Q: The target is gamma-glutamylcyclotransferase from Orbiculariae.

Target sequence: MSFLYFAYGSNMLTQRMHINCPSALFKCIGELKDFRLSSTDFAHTWKGGVATILESKNDSVCGVVWEISKDHEEKLDIQEKGYQPLILPIETELFGKLDCKVYQKLVPKEEIDLVSYIYKKVCVQGAKEHGLPLQYIKKLEAIQDNNYKGPIEVPIKIDF

Starting minibinder: SRLEELKEKYEAALEAYKNKDPEKYYELLDEVKKLFDGSSLIKSILKQLLQQYARLVRAQGKEDKAKEAEKKVEEVEKSN

Co-folded model of the target and the binder:
Amino acid sequence: MSFLYFAYGSNMLTQRMHINCPSALFKCIGELKDFRLSSTDFAHTWKGGVATILESKNDSVCGVVWEISKDHEEKLDIQEKGYQPLILPIETELFGKLDCKVYQKLVPKEEIDLVSYIYKKVCVQGAKEHGLPLQYIKKLEAIQDNNYKGPIEVPIKIDF
Amino acid sequence: SRLEELKEKYEAALEAYKNKDPEKYYELLDEVKKLFDGSSLIKSILKQLLQQYARLVRAQGKEDKAKEAEKKVEEVEKSN
């Protein structure tokens, strides 16, 4: 048994996604309507805020739809501690609307904690890896970060 | 329709991946390649199929096939 998971942050990068969910298989890219990307809740593992989504009419969030074995769902929930799981419709070009598991911070808030430079690079690399729209990738690249380029606690290899 | 044929071939390829069947996977990848019309959608799908093929065959110890597939990702990247 498997489930669909929509990633819009660091889990867009296959290397990151496979740390706890090695069964994750790329299905397609997609778009979550009426939400916008934000970052909050400073995480020591990333040395900066981490991605979340906030309801925002007429905005959208692009990301990656993964198909993941049910056996890995608990590990994903543990990795995403501090978020609530939702089931939201993701618009896709090939499959129409897919109901996907999506994580949103438990307490949505407007205050922004800047992502670290390394976190932003991970997200951009994941978006490029899966061919998110160029205009969206430029939007990710333009996000203000806190300039932290040092070591992180997540075991990934990213070249700057 | 072409879109429905693409969806059908792509879903079958994902199933072959889950079954760890690289020969069937690559057969379906070739069928998707024949549908290529220069669109960004099919280009993106071909890149993802090749990347996943490389992972599948590498996990089975077939490093030469994995590297060949990774080179083809670059070729697809540069195509119109």
């Amino acid at each position: 048994m498997s489930f669909l998971y929509f990633a819009y942050g660091s889990n867009m990068l296959t290397q990151r996604m496979h740390i706890n969910c090695p069964s994750a298989l790329f299905k397609c890219i997609g778009e979550l309507k009426d939400f916008r990307l934000s970052s909050t809740d400073f995480a020591h593992t990333w040395k900066g805020g981490v991605a979340t989504i906030l309801e925002s009419k007429n905005d959208s969030v692009c990301g990656v739809v993964w198909e993941i074995s049910k056996d890995h769902e608990e590990k994903l929930d543990i990795q995403e501690k501090g978020y609530q799981p939702l089931i939201l419709p993701i618009e896709t070009e090939l499959f129409g609307k897919l109901d996907c598991k999506v994580y949103q911070k438990l307490v949505p808030k407007e205050e922004i904690d800047l992502v670290s430079y390394i976190y932003k690079k991970v997200c951009v690399q994941g978006a490029k890896e899966h061919g998110l729209p160029l205009q969206y990738i430029k939007k990710l690249e333009a996000i203000q970060d806190n300039n932290y380029k040092g070591p992180i606690e997540v075991p990934i290899k990213i070249d700057f | 329709s072409r879109l429905e044929e693409l969806k059908e071939k792509y879903e079958a390829a994902l199933e072959a991946y889950k079954n760890k069947d690289p020969e069937k996977y690559y057969e379906l990848l070739d069928e998707v390649k024949k549908l290529f019309d220069g669109s960004s959608l099919i280009k993106s799908i071909l890149k993802q199929l090749l990347q996943q093929y490389a992972r599948l065959v590498r996990a089975q110890g077939k490093e030469d096939k994995a590297k060949e597939a990774e080179k083809k990702v670059e070729e697809v990247e540069k195509s119109n």

A: All structures and effects described here are a structural model's predictions, unverified by measurement.

Q: The first candidate is Y10M/K18Y. In binder helix 1, Y10 hydrogen-bonds to the backbone of target F26 and K27 and rests against K27, L94 and F95, while K18 forms a salt bridge with target E67. Is the pair predicted to be affinity-enhancing, affinity-reducing or affinity-neutral?

A: Strongly affinity-reducing, with no reliable bound arrangement predicted. Methionine cannot donate a side-chain hydrogen bond and tyrosine lacks lysine's charge, so either loss could be responsible.

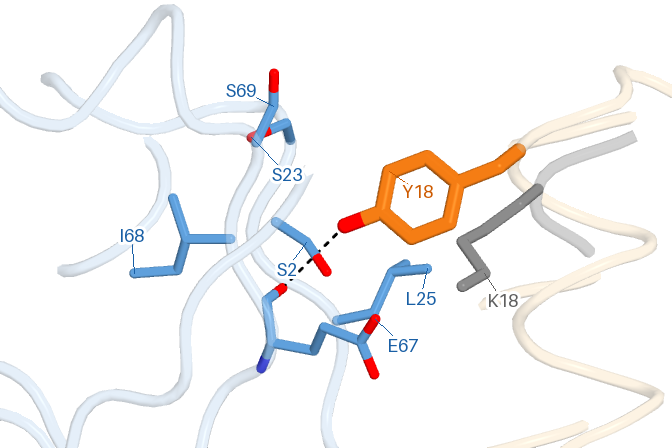
K18Y near target S2, L25 and E67, with the old side chain in gray, the new one in orange and target residues in blue. Only one of the repeated predictions is pictured each time, with dashes for its possible hydrogen bonds; a bond that most other predictions lack is treated as absent in the text.

Q: In the same helix, K7 lies against target L94 and F95, and Y17 against target L25. Does K7Y/Y17V favour or disfavour complex formation in the model?

A: It heavily disfavours it, leaving the binder's placement uncertain. Tyrosine may crowd the target's loop, or valine may cover L25 poorly.

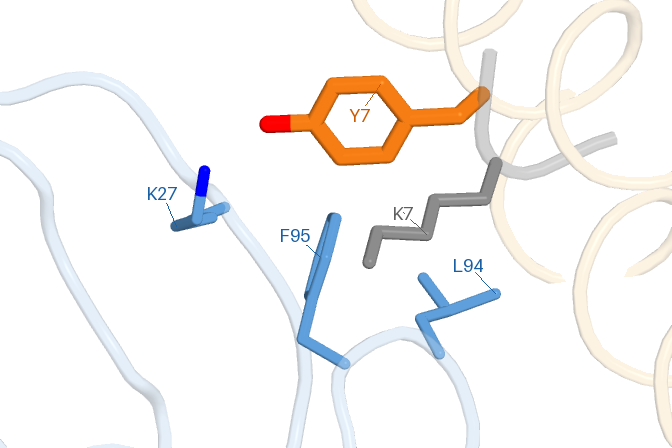
K7Y beside target K27, L94 and F95.

Q: Y10H changes the tyrosine that bonds to the backbone of target F26 and K27. Is the predicted effect on affinity positive, negative or null?

A: Strongly positive, and this becomes the baseline. H10 keeps only the bond to K27 and the contact with F95. In binder helix 3, however, S44 and Q48 gain hydrogen bonds to target H130, and R55 reaches target H18. The smaller polar ring perhaps lets that helix settle closer.

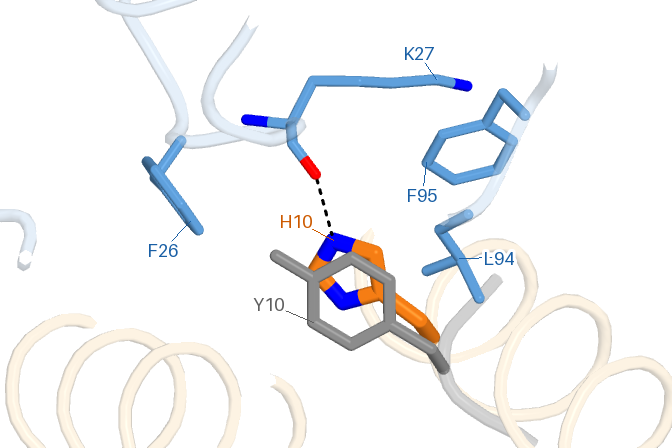
Y10H among target F26, K27, L94 and F95.

Q: In helix 3, S44 bonds to the backbone of target H130, while A59 has no lasting contact. How would you categorise the predicted affinity effect of S44N/A59S?

A: Affinity-neutral, so the baseline stands. N44 makes the same bond and S59 stays free. Binder H10 and Q52 gain contacts with target L94 and F26, possibly offsetting the loss of Q48's bond to H130 and R55's contact with H18.

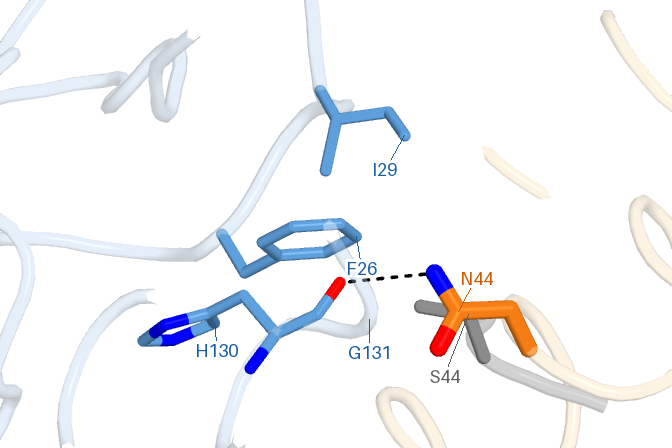
S44N near target F26, H130 and G131.

Q: Binder E11 forms a salt bridge with target K27 and touches F95. Q52, in helix 3, touches target L25 and bonds to the backbone of F26. Is the modelled complex favoured or disfavoured by E11Q/Q52R?

A: Sharply disfavoured, with no dependable placement. Removing a negative charge and adding a bulky positive one near target K27 may both hurt.

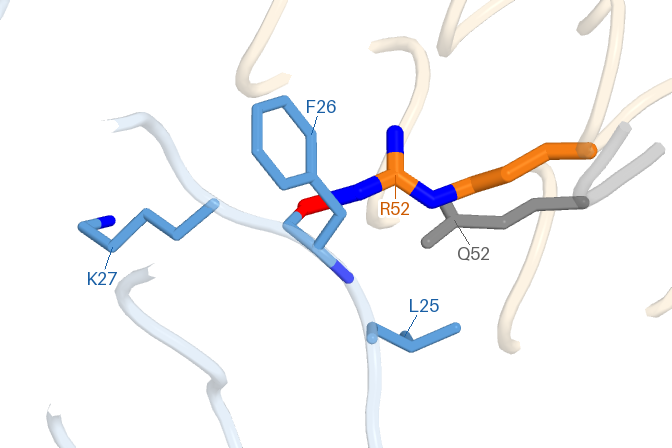
Q52R beside target L25, F26 and K27.

Q: Q52S alters only that glutamine by target L25 and F26. Is its expected effect on affinity positive, negative or null?

A: Very negative. Serine hardly grazes L25, and the backbone bond disappears. Glutamine seems to offer the right combination of reach and hydrogen-bonding ability for this strand.

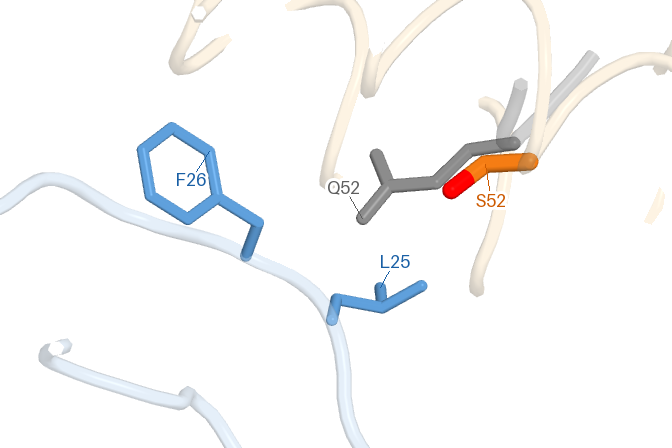
Q52S beside target L25 and F26.

Q: Binder L41, in helix 3, rests against target E93. Which affinity category does the model give L41T?

A: Affinity-reducing. Threonine still touches E93 and even adds a hydrogen bond. A bond that competes with water may not repay the loss of leucine's nonpolar surface.

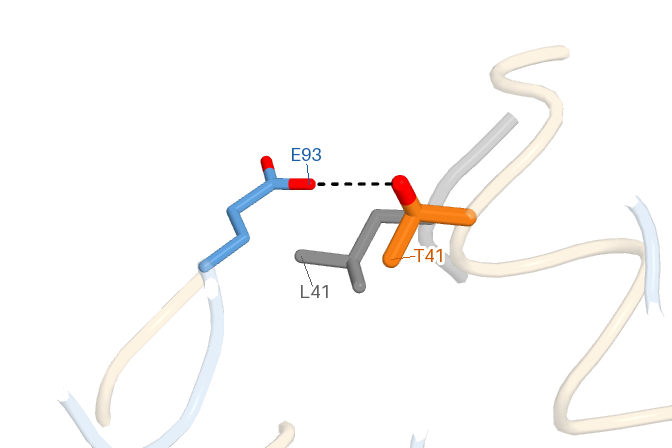
L41T beside target E93.

Q: K7E/E11D changes the binder's lysine against target L94 and F95 and its glutamate paired with target K27. Is complex formation predicted to be favoured or disfavoured?

A: Greatly disfavoured, and no convincing complex emerges. Aspartate keeps the charge but may fall short of K27, while glutamate offers the hydrophobic loop less hydrocarbon than lysine does.

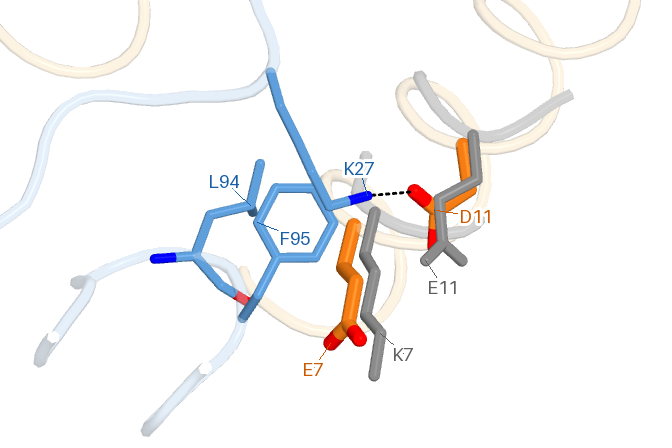
K7E/E11D near target K27, L94 and F95.

Q: Binder L41 touches target E93, while Q48 lies against target F26 and H130 and bonds to H130 and the E129 backbone. Is the computed affinity effect of L41Y/Q48L positive, negative or null?

A: Strongly negative. Y41 spreads across target I29, E93 and L94, and L48 keeps its packing but cannot make either bond. Binder S44 also loses its bond to H130, and H10 leaves target F95. The missing bonds or tyrosine's bulk could be the cause.

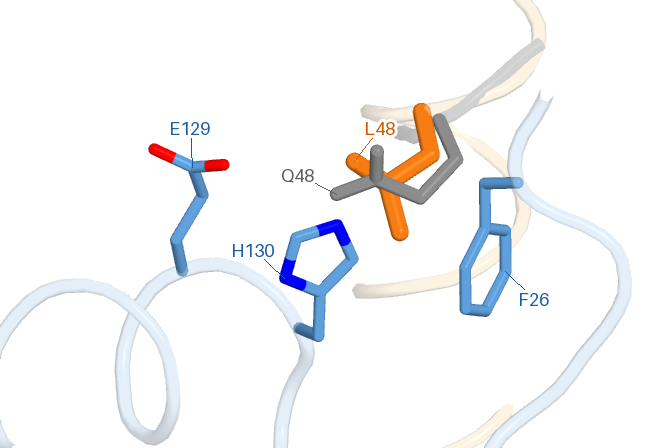
Q48L near target F26, E129 and H130.

Q: Binder L6 touches target L94, and H10 touches F95 while bonding to the K27 backbone. How does the predicted affinity of L6I/H10F classify?

A: As greatly reduced. I6 loses steady contact, and F10 lies against target K27, L94 and F95 without the hydrogen bond. This fits a preference for a small polar ring at position 10, although L6I may contribute.

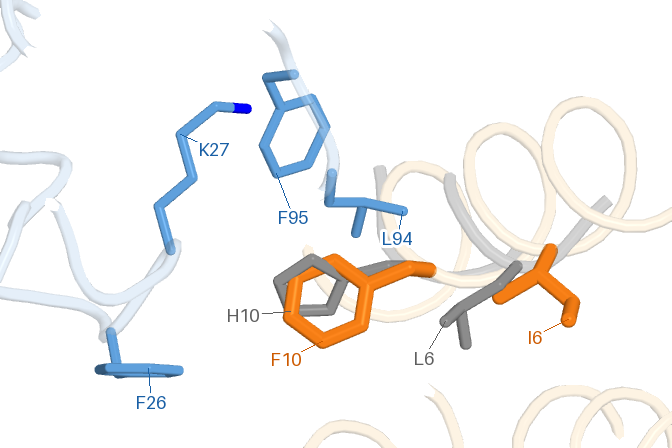
L6I/H10F near target F26, K27, L94 and F95.

Q: K78, in binder helix 4, has no persistent target contact. Does K78A favour or disfavour the modelled complex?

A: Neither, and the baseline stays. Alanine makes no contact either, presumably because the position is away from the interface.

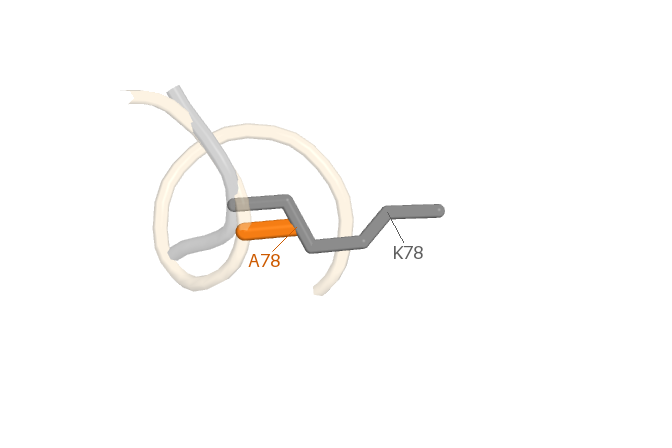
K78A, with no target residue close enough to draw.

Q: Y17A replaces the binder's ring against target L25. Is the predicted effect on affinity positive, negative or null?

A: Heavily negative. Alanine still touches L25, but contacts shift elsewhere. Despite some new packing, the binder loses the salt bridge from E11 to K27, Q48's bond to H130 and R55's contact with H18. The large ring may help hold the binder in register.

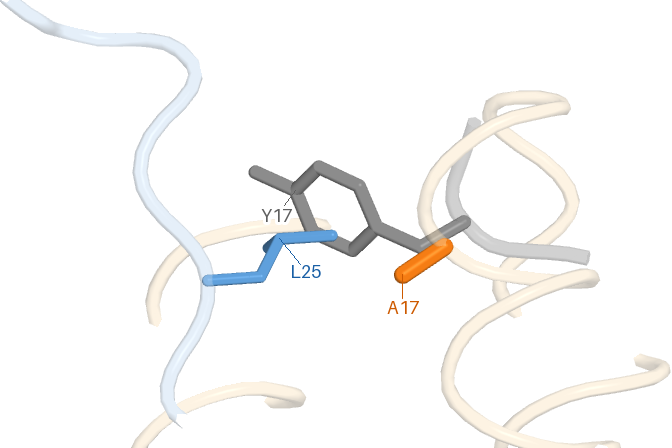
Y17A beside target L25.

Q: Binder K7 and E11 both touch target F95, with K7 also on L94 and E11 paired with K27. Is K7I/E11V expected to enhance affinity, reduce it or leave it alone?

A: To reduce it severely, with no trustworthy placement. Despite the hydrophobic neighbours, these branched residues may lack reach and suit a helix poorly, and valine cannot form the salt bridge.

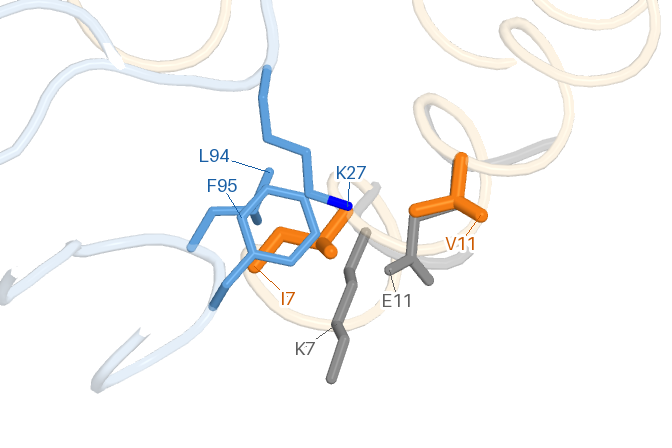
K7I/E11V laid onto the earlier design's pose, near target K27, L94 and F95.

Q: In helix 3, S44 bonds to the backbone of target H130, and L49 makes no regular contact. Is complex formation favoured or disfavoured by S44N/L49N in the prediction?

A: Favoured, and this becomes the baseline, with Y10H retained. N44 keeps the bond and N49 stays off the target. Binder I45 now meets target L94, while Q48 loses its bond to H130. S44N brought no gain alongside A59S, which hints at a role for L49N, but neither is tested alone and the contacts offer no clear explanation.

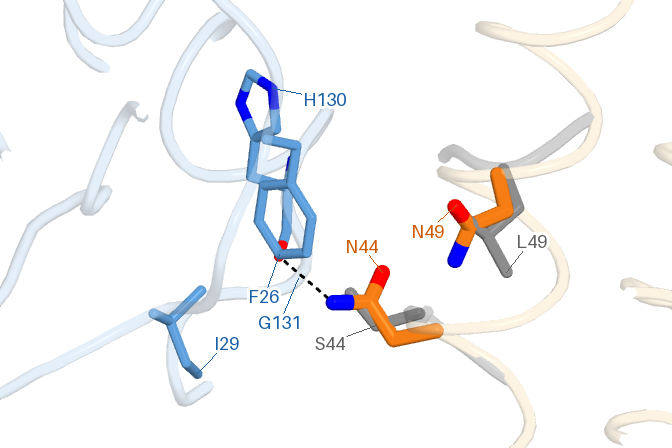
S44N/L49N, with target F26, I29, H130 and G131.

Q: Binder L3, early in helix 1, touches target L94. Is the modelled affinity effect of L3M positive, negative or null?

A: Essentially null, so it is not kept. Methionine reaches both E93 and L94, while binder I45 slips off L94, perhaps an even trade.

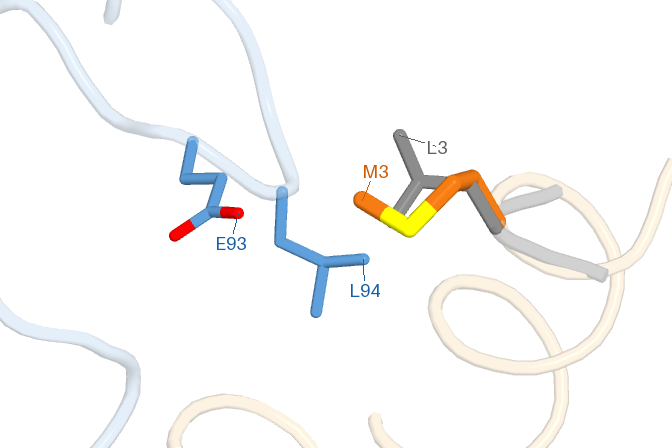
L3M beside target E93 and L94.

Q: Binder K47 and Q48 both bond to the backbone of target E129, and Q48 also rests against F26 and H130. Where does K47H/Q48T fall for predicted affinity?

A: Strongly affinity-reducing. H47 scarcely meets E129 and T48 retains only F26. Binder N44 gains a bond to the target G131 backbone, but this apparently cannot make up for side chains too short to bond with E129.

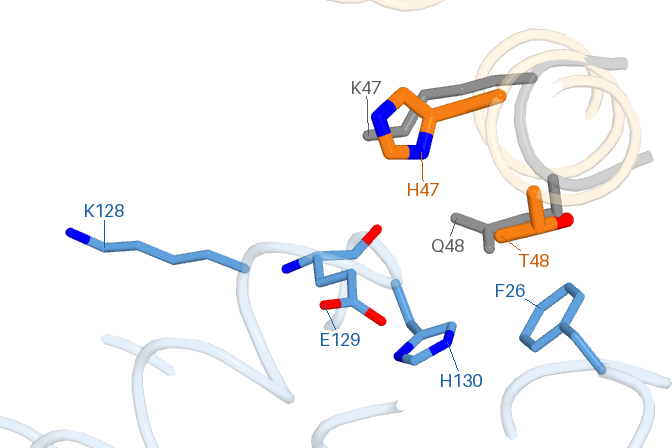
K47H/Q48T near target F26, K128, E129 and H130.

Q: Which design comes out best overall?

A: The one carrying Y10H/S44N/L49N, predicted to bind far better than the start, with a confidently modelled interface.

Final sequence: SRLEELKEKHEAALEAYKNKDPEKYYELLDEVKKLFDGSSLIKNILKQNLQQYARLVRAQGKEDKAKEAEKKVEEVEKSN

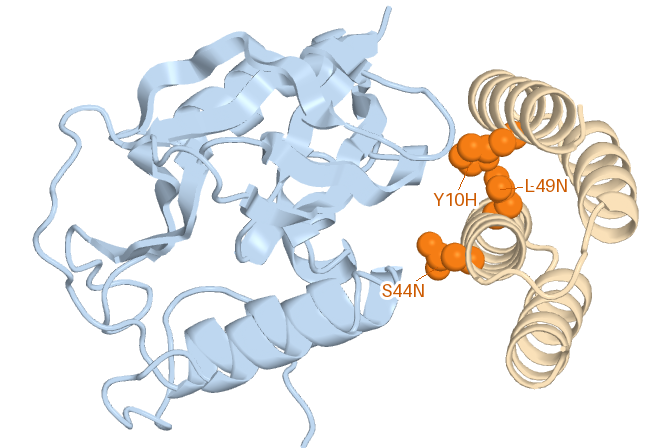
The final complex, with the target pale blue, the binder pale orange and side chains that differ from the start as orange spheres.

Q: What does this target want from a binder?

A: The predictions favour two helices that combine nonpolar packing with hydrogen bonds to the target's backbone. On binder helix 1, they prefer histidine at 10 for target K27 and F95, and a large side chain like Y17 over target L25. L6 and K7 cover target L94, with leucine or methionine at 3, while E11 and K18 pair with target K27 and E67. The case for L6, K7, E11 and K18 rests on double mutations.

On helix 3, they favour leucine over threonine at 41 against target E93, and glutamine at 52 for the target F26 backbone. Long polar residues at 47 and 48 reach target E129, and serine or asparagine at 44 bonds to target H130. The best design pairs N44 with N49.

They argue against shrinking binder positions 17 or 52 and, less certainly, against shortening the other long polar side chains, breaking the salt bridges or trading hydrogen bonds for hydrophobic bulk.